# Changing a nanobody against a Rhizobiaceae endonuclease domain-containing protein

The target is an endonuclease domain-containing protein from Rhizobiaceae: MWDILRDFRPRGARFRRETPIGPYIADFAWLSAKIVVEVDGDSHETESGRKHDARRDAFLQSQGFTVLRFDNDQVLDGPDHVTVTIEGRIASHLRKETA

Starting nanobody, numbered sequentially rather than by an antibody scheme: QVQLVESGGGLVQAGGSLRLSCAASERLSDGYVMGWFRQAPGKEREFVAAIVWLSGRADYADSVKGRFTISRDNNKNTISLQMNSLKPEDTAVYYCAAIDVNLGVVYVRNYSHWGQGTQVTVSS

The two are predicted to dock like this:
């Protein structure tokens, strides 16, 4: 994931790893754009993990963040699909800055 | 909700071409990513291609790069998949899918809108 996000730096993206946001630590965040990228491991497949993720996501949304969630295998096995999805979010943000 | 309808599937000889189309029931907002997925019998559904609705940037699975081209038509609210140099291993049900990446929390493994699927069969 980090390597994919770093390739967007020339377009003005400023993702940081392990970024504190309130009581939570985001895997990757571009704070000025309010974009969070999360990579879920197997622990997020439990009901307890899903409930914790829902509370975290609700908090991030309340602070104005958009959250893109990917499974770890999706990042490893389909990096092109991951890249195009992140591109879609970044392009929409950059359009708002120029409008 | 956005509804998606695929068309253009069929039977074709290896080395042949097909063009799939997917029509959306309403105009898409700027945050949409649309794509094609496929599922062969006994296999998991796999990514084929996607296009960013706003920018037109596309990306492809390695197995189809150079052979398949995804495109969009804003006036018709459609995407298309031009499939050239078809191989028997391209045989699958092809699904159109859409996700809005500007909505709050987005689980990218699970696109929010799916078509019914169209069968593509490539004979040797």

All structures and binding outcomes here are computed, not measured.

Round 1. Is weaker binding expected after changing the binder's aspartate 59 to methionine, asparagine 102 to valine, glycine 104 to arginine and valine 106 to isoleucine? Yes, weaker binding is predicted, so the starting design remains the parent sequence, the best so far. In it, binder Asn102 hydrogen-bonds to target Arg89 and Ser92, while Gly104 and Val106 in CDR3 pair backbones with a target strand. The variant cannot be placed reliably, leaving the cause unknown.

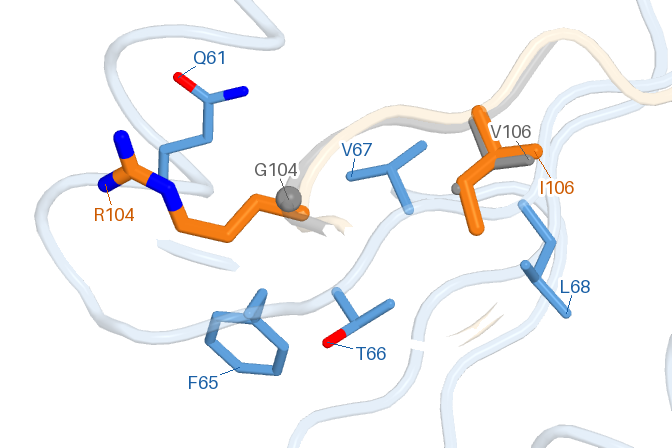
Valine 106 to isoleucine and glycine 104 to arginine, with old side chains gray, new ones orange, and target residues including Thr66, Val67 and Leu68 blue. These views use one predicted model apiece and draw its polar contacts as dashes; some don't hold up in repeat predictions, and the text doesn't count them.

Round 2. Is predicted affinity lower or higher after valine 33 to isoleucine, aspartate 59 to threonine, valine 105 to leucine and tyrosine 111 to histidine? Lower. In the parent sequence, binder Val105 rests against target Asp57, Gln61 and Val67. Leucine may suit this strand-like stretch less than a beta-branched residue does, but no dependable structure confirms that.

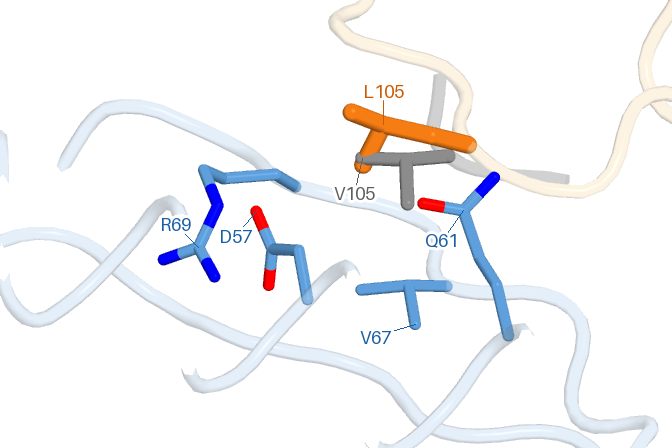
Valine 105 to leucine, beside target Asp57, Gln61 and Val67.

Round 3. How does a variant with aspartate 59 to valine and valine 101 to threonine compare with the parent sequence? It is predicted to bind better, and both changes are kept. Binder Val59 still touches target Asp80 and Val84, but without the negative charge that probably repels Asp80. Binder Thr101 gives up contact with target Leu68 and Gly88 and gains a hydrogen bond to the Arg89 backbone. Either change could be responsible.

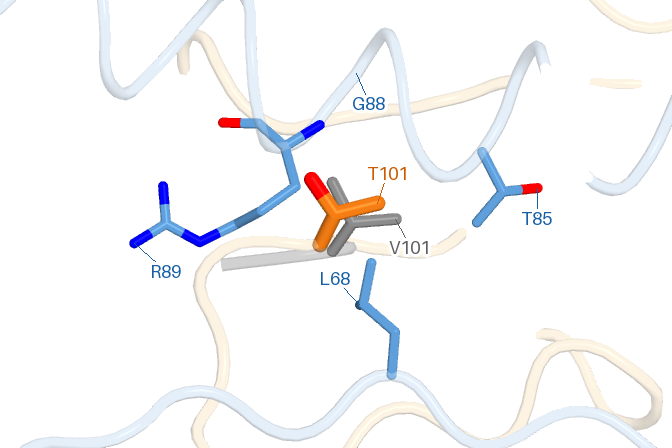
Valine 101 to threonine, beside target Leu68, Gly88 and Arg89.

Round 4. Is the nanobody predicted to bind better with aspartate 30 to asparagine, threonine 101 to serine, leucine 103 to phenylalanine and tyrosine 107 to lysine? No, predicted binding is far worse. The variant's placement is uncertain, but neutral asparagine cannot keep the salt bridge from binder Asp30 to target Arg95, which may contribute.

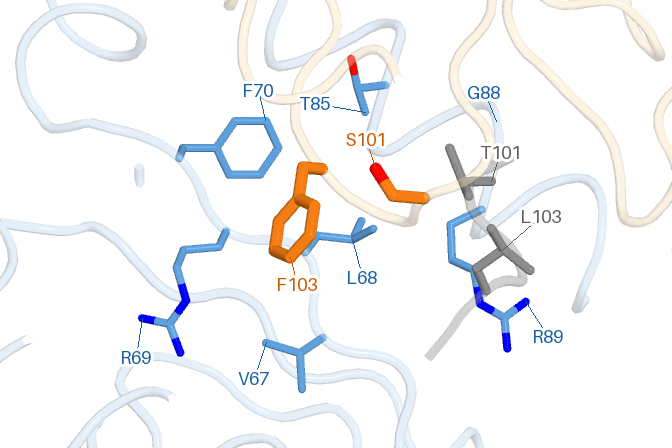
Threonine 101 to serine and leucine 103 to phenylalanine, overlaid on the parent's pose with target Val67, Leu68 and Arg89.

Round 5. Is weaker binding predicted from serine 55 to threonine, valine 105 to isoleucine and arginine 109 to proline? No, better binding is expected, and this becomes the parent sequence. Binder Thr55 gains a hydrogen bond to target Glu87, and Ile105 keeps valine's partners with a larger side chain. These may offset the salt bridges to target Asp71 and Asp73 lost at binder position 109, where proline meets target Gln74 instead.

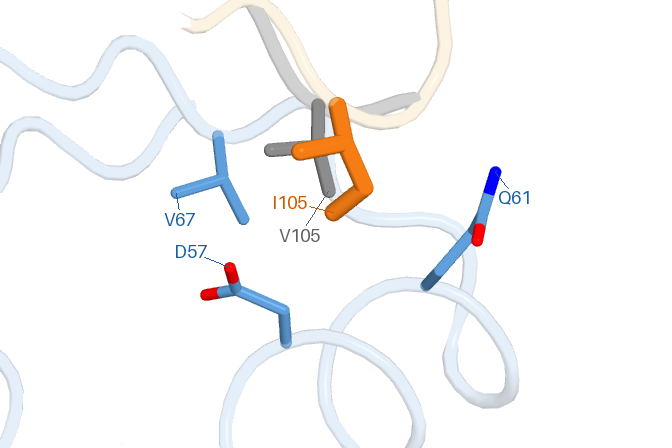
Valine 105 to isoleucine, beside target Asp57, Gln61 and Val67.

Round 6. Is computed affinity lower or higher after arginine 57 to histidine, valine 59 to proline and valine 108 to alanine? Lower. Binder His57 makes a hydrogen bond to target Glu87 where arginine makes a salt bridge. Binder Pro59 and Ala108 keep their neighbors, and the latter's backbone adds a hydrogen bond to target Gln74. Weaker charge pairing, including a lost bridge from binder Lys65 to target Asp80, may outweigh that gain.

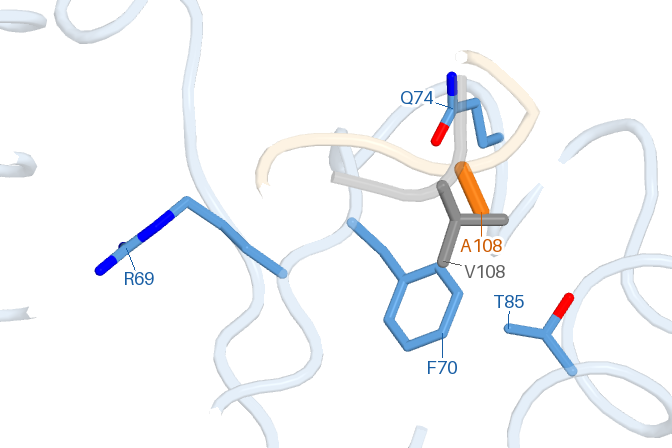
Valine 108 to alanine, beside target Phe70, Gln74 and Thr85.

Round 7. How does modelled affinity compare after valine 52 to lysine, tyrosine 107 to alanine and tyrosine 111 to leucine? It is predicted to fall far short of the parent sequence's. Binder Val52 lies against the target helix at Val84 and Glu87, where a long, charged lysine may not fit. Without a trustworthy structure, the loss of either tyrosine is equally plausible as a cause.

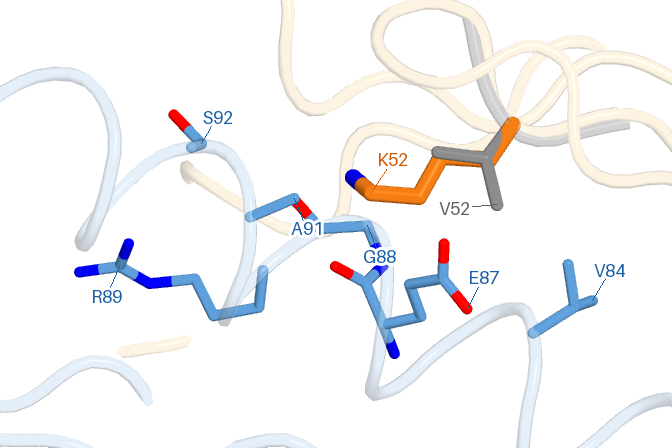
Valine 52 to lysine, overlaid on the parent's pose with target Val84, Glu87 and Gly88.

Round 8. Is predicted binding better with arginine 57 to tryptophan, valine 59 to leucine and valine 106 to lysine? No, it is modelled as far worse, with no clear binding geometry. Tryptophan cannot form binder Arg57's salt bridge to target Glu87, and lysine brings charge where binder Val106 meets the target's hydrophobic Leu68. Both could be costly.

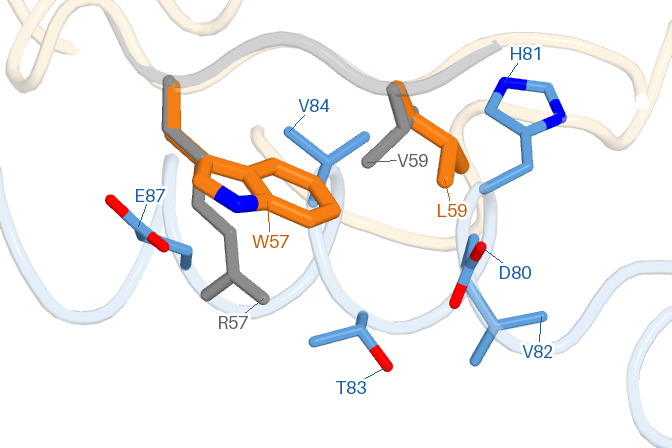
Arginine 57 to tryptophan and valine 59 to leucine, overlaid on the parent's pose with target Asp80, Val84 and Glu87.

Round 9. Is weaker binding expected from valine 59 to aspartate and threonine 101 to valine? Yes, much weaker binding is predicted. Undoing round 3 puts binder Asp59 and Asp62 near target Asp80 and removes hydrogen bonds to target Arg89 and Glu87. This supports the value of the earlier pair without separating its members.

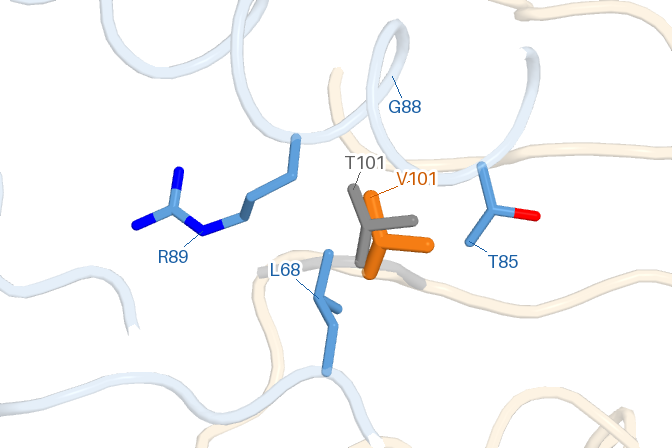
Threonine 101 to valine, beside target Thr85, Gly88 and Arg89.

Round 10. Does predicted affinity fall or rise after valine 33 to leucine, leucine 54 to isoleucine, valine 59 to serine and valine 108 to alanine? It falls. Binder Leu33 makes fuller contact with target Val84 and Thr85, but binder Ile54 loses target Arg95, and binder Ala108 and Thr101 both lose Thr85. The lost packing may exceed the gain.

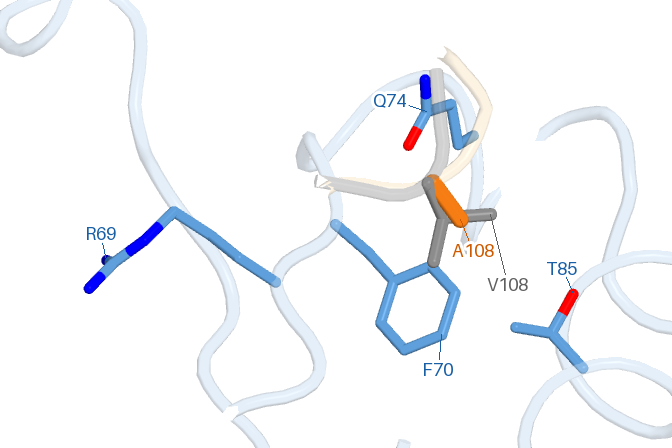
Valine 108 to alanine, with target Arg69, Phe70 and Thr85.

Round 11. How does the nanobody fare with leucine 54 to phenylalanine, asparagine 102 to arginine, valine 106 to alanine and tyrosine 107 to lysine? Its predicted affinity falls far below the parent sequence's. Binder Lys107 gains salt bridges to target Asp40 and Asp71. However, binder Ala106 loses target Leu68, Arg102 lacks asparagine's hydrogen bonds, and binder Phe54 and Asp30 no longer hold target Arg95. The new charge pairs apparently cannot compensate.

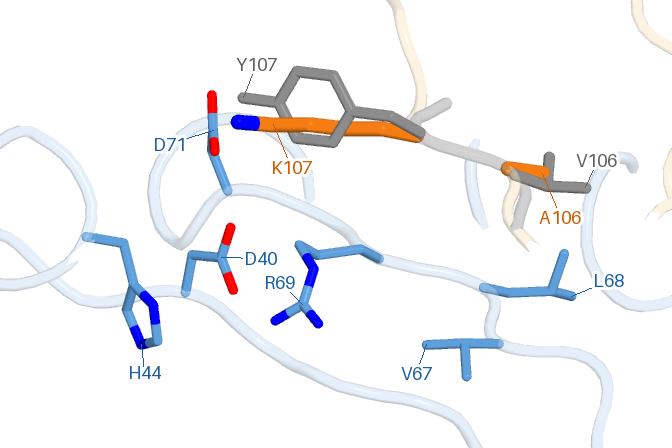
Tyrosine 107 to lysine and valine 106 to alanine, beside target Asp40, Leu68 and Asp71.

Round 12. Is the nanobody expected to bind better with threonine 101 to aspartate, leucine 103 to glycine, glycine 104 to phenylalanine and valine 108 to isoleucine? No, the prediction is far worse, and no reliable complex emerges. In the parent sequence, binder Gly104 and Val108 pair with the backbone of target Val67 and Arg69, so extra bulk might disturb that pairing.

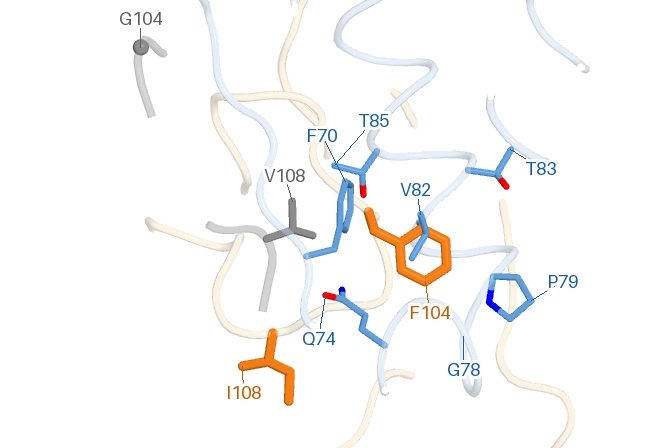
Glycine 104 to phenylalanine and valine 108 to isoleucine, overlaid on the parent's pose with target Phe70, Gln74 and Thr85.

Round 13. Is weaker binding predicted from alanine 50 to threonine, threonine 101 to tryptophan, proline 109 to serine and tyrosine 111 to histidine? Yes, far weaker binding is expected. Binder Thr101 nestles against target Thr85 and Arg89, a space probably too small for tryptophan, though the variant's contacts are unresolved.

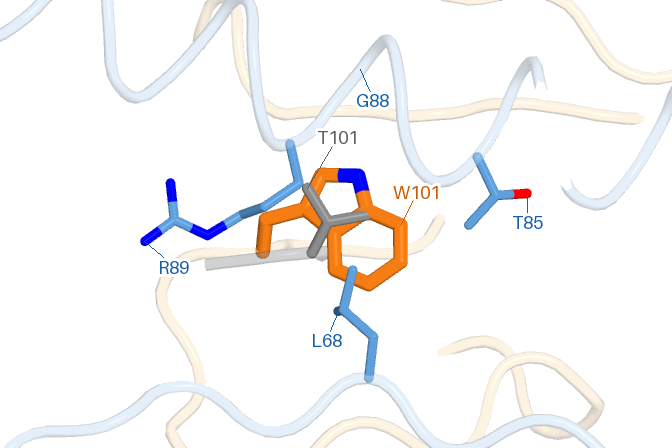
Threonine 101 to tryptophan, beside target Leu68, Thr85 and Arg89.

Round 14. Is predicted affinity lower or higher after asparagine 102 to alanine, tyrosine 107 to asparagine, proline 109 to arginine and tyrosine 111 to aspartate? Higher, and all are carried forward. Binder Arg109 regains its salt bridges to target Asp71 and Asp73 while touching Gln74. Binder Ala102 trades hydrogen bonds for packing against target Arg89, binder Asn107 only grazes target Arg69, and binder Asp111 loses target His81. The bridges may outweigh these losses, although round 5 improves despite removing them, so the contacts explain this only partly.

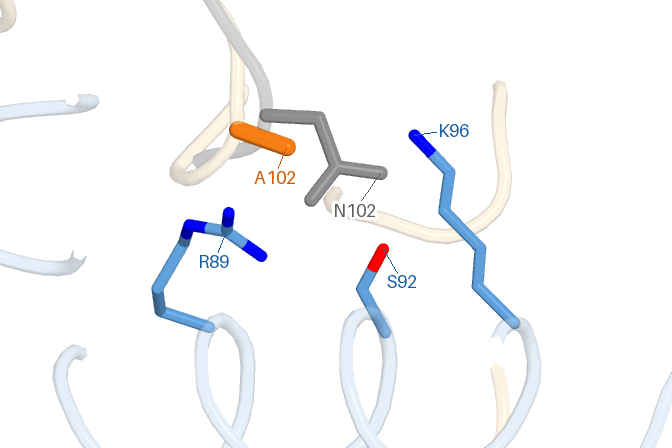
Asparagine 102 to alanine, beside target Arg89, Ser92 and Lys96.

Round 15. How does a variant with glycine 31 to arginine, alanine 102 to isoleucine and valine 108 to tyrosine compare with the parent sequence? Its computed affinity falls far short. Every change adds bulk, and tyrosine may overfill binder Val108's place against target Phe70 and Thr85. The modelled complex is too uncertain to tell.

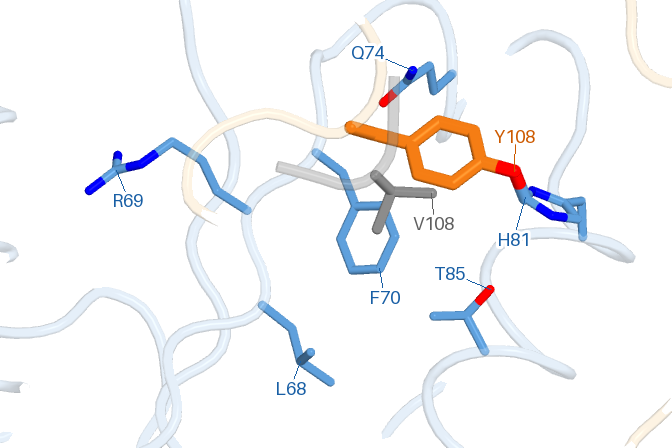
Valine 108 to tyrosine, beside target Phe70, His81 and Thr85.

Round 16. Is computed binding better with isoleucine 105 to leucine and arginine 109 to proline? No, it is predicted to be worse. Binder Leu105 loses target Gln61, and binder Pro109 gives up the salt bridges to target Asp71 and Asp73. Proline also appears in round 5's improvement, whereas both variants with Leu105 do worse, so leucine may share the blame.

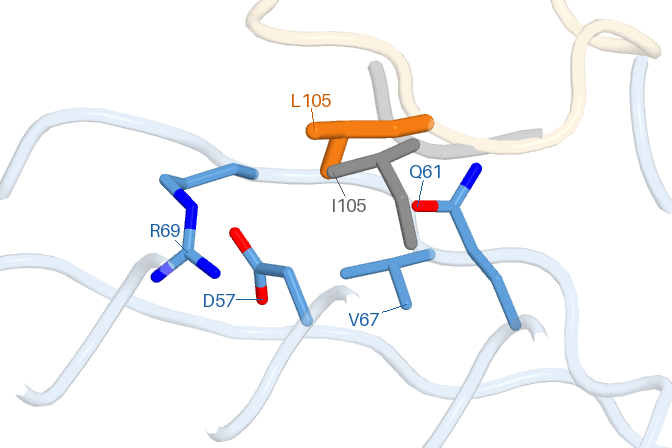
Isoleucine 105 to leucine, beside target Asp57, Gln61 and Val67.

The best design comes from round 14 and is predicted to bind far better than the start. It carries the new residues Thr55, Val59, Thr101, Ala102, Ile105, Asn107 and Asp111: QVQLVESGGGLVQAGGSLRLSCAASERLSDGYVMGWFRQAPGKEREFVAAIVWLTGRAVYADSVKGRFTISRDNNKNTISLQMNSLKPEDTAVYYCAAIDTALGIVNVRNDSHWGQGTQVTVSS

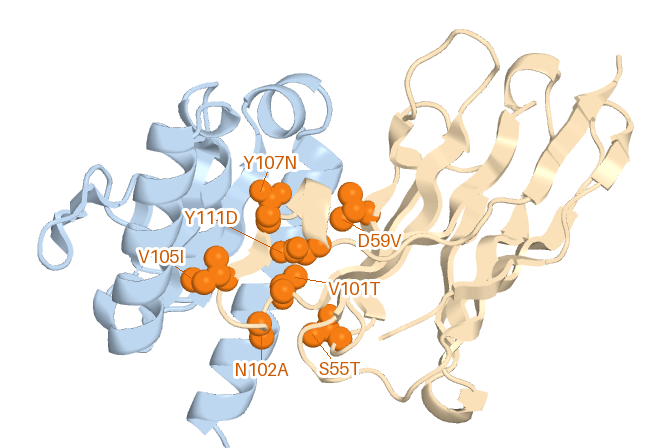
The final complex, with the target pale blue, the binder pale orange and side chains that differ from the start as orange spheres.

The predictions favor a binder whose CDR3 backbone, at Gly104, Val106 and Val108, pairs with the target strand at Val67 and Arg69. Beta-branched hydrophobic side chains suit this stretch: Ile105 against target Gln61, Val106 against target Leu68, and Val108 against target Phe70. Binder Arg109 complements target Asp71 and Asp73, though it seems not to be essential.

Along the target helix, they favor a compact, uncharged Val59 beside target Asp80, together with a small, hydrogen-bonding Thr101 at target Arg89. They also favor keeping Val52 and Arg57 against target Glu87, and Asp30 and Leu54 at target Arg95.

The predictions disfavor variants with an acid at binder position 59, large rings at 101, 104 or 108, lysine at 52 or 106, or alanine at 106 or 108. Because every round combines changes, each single-position preference remains an inference.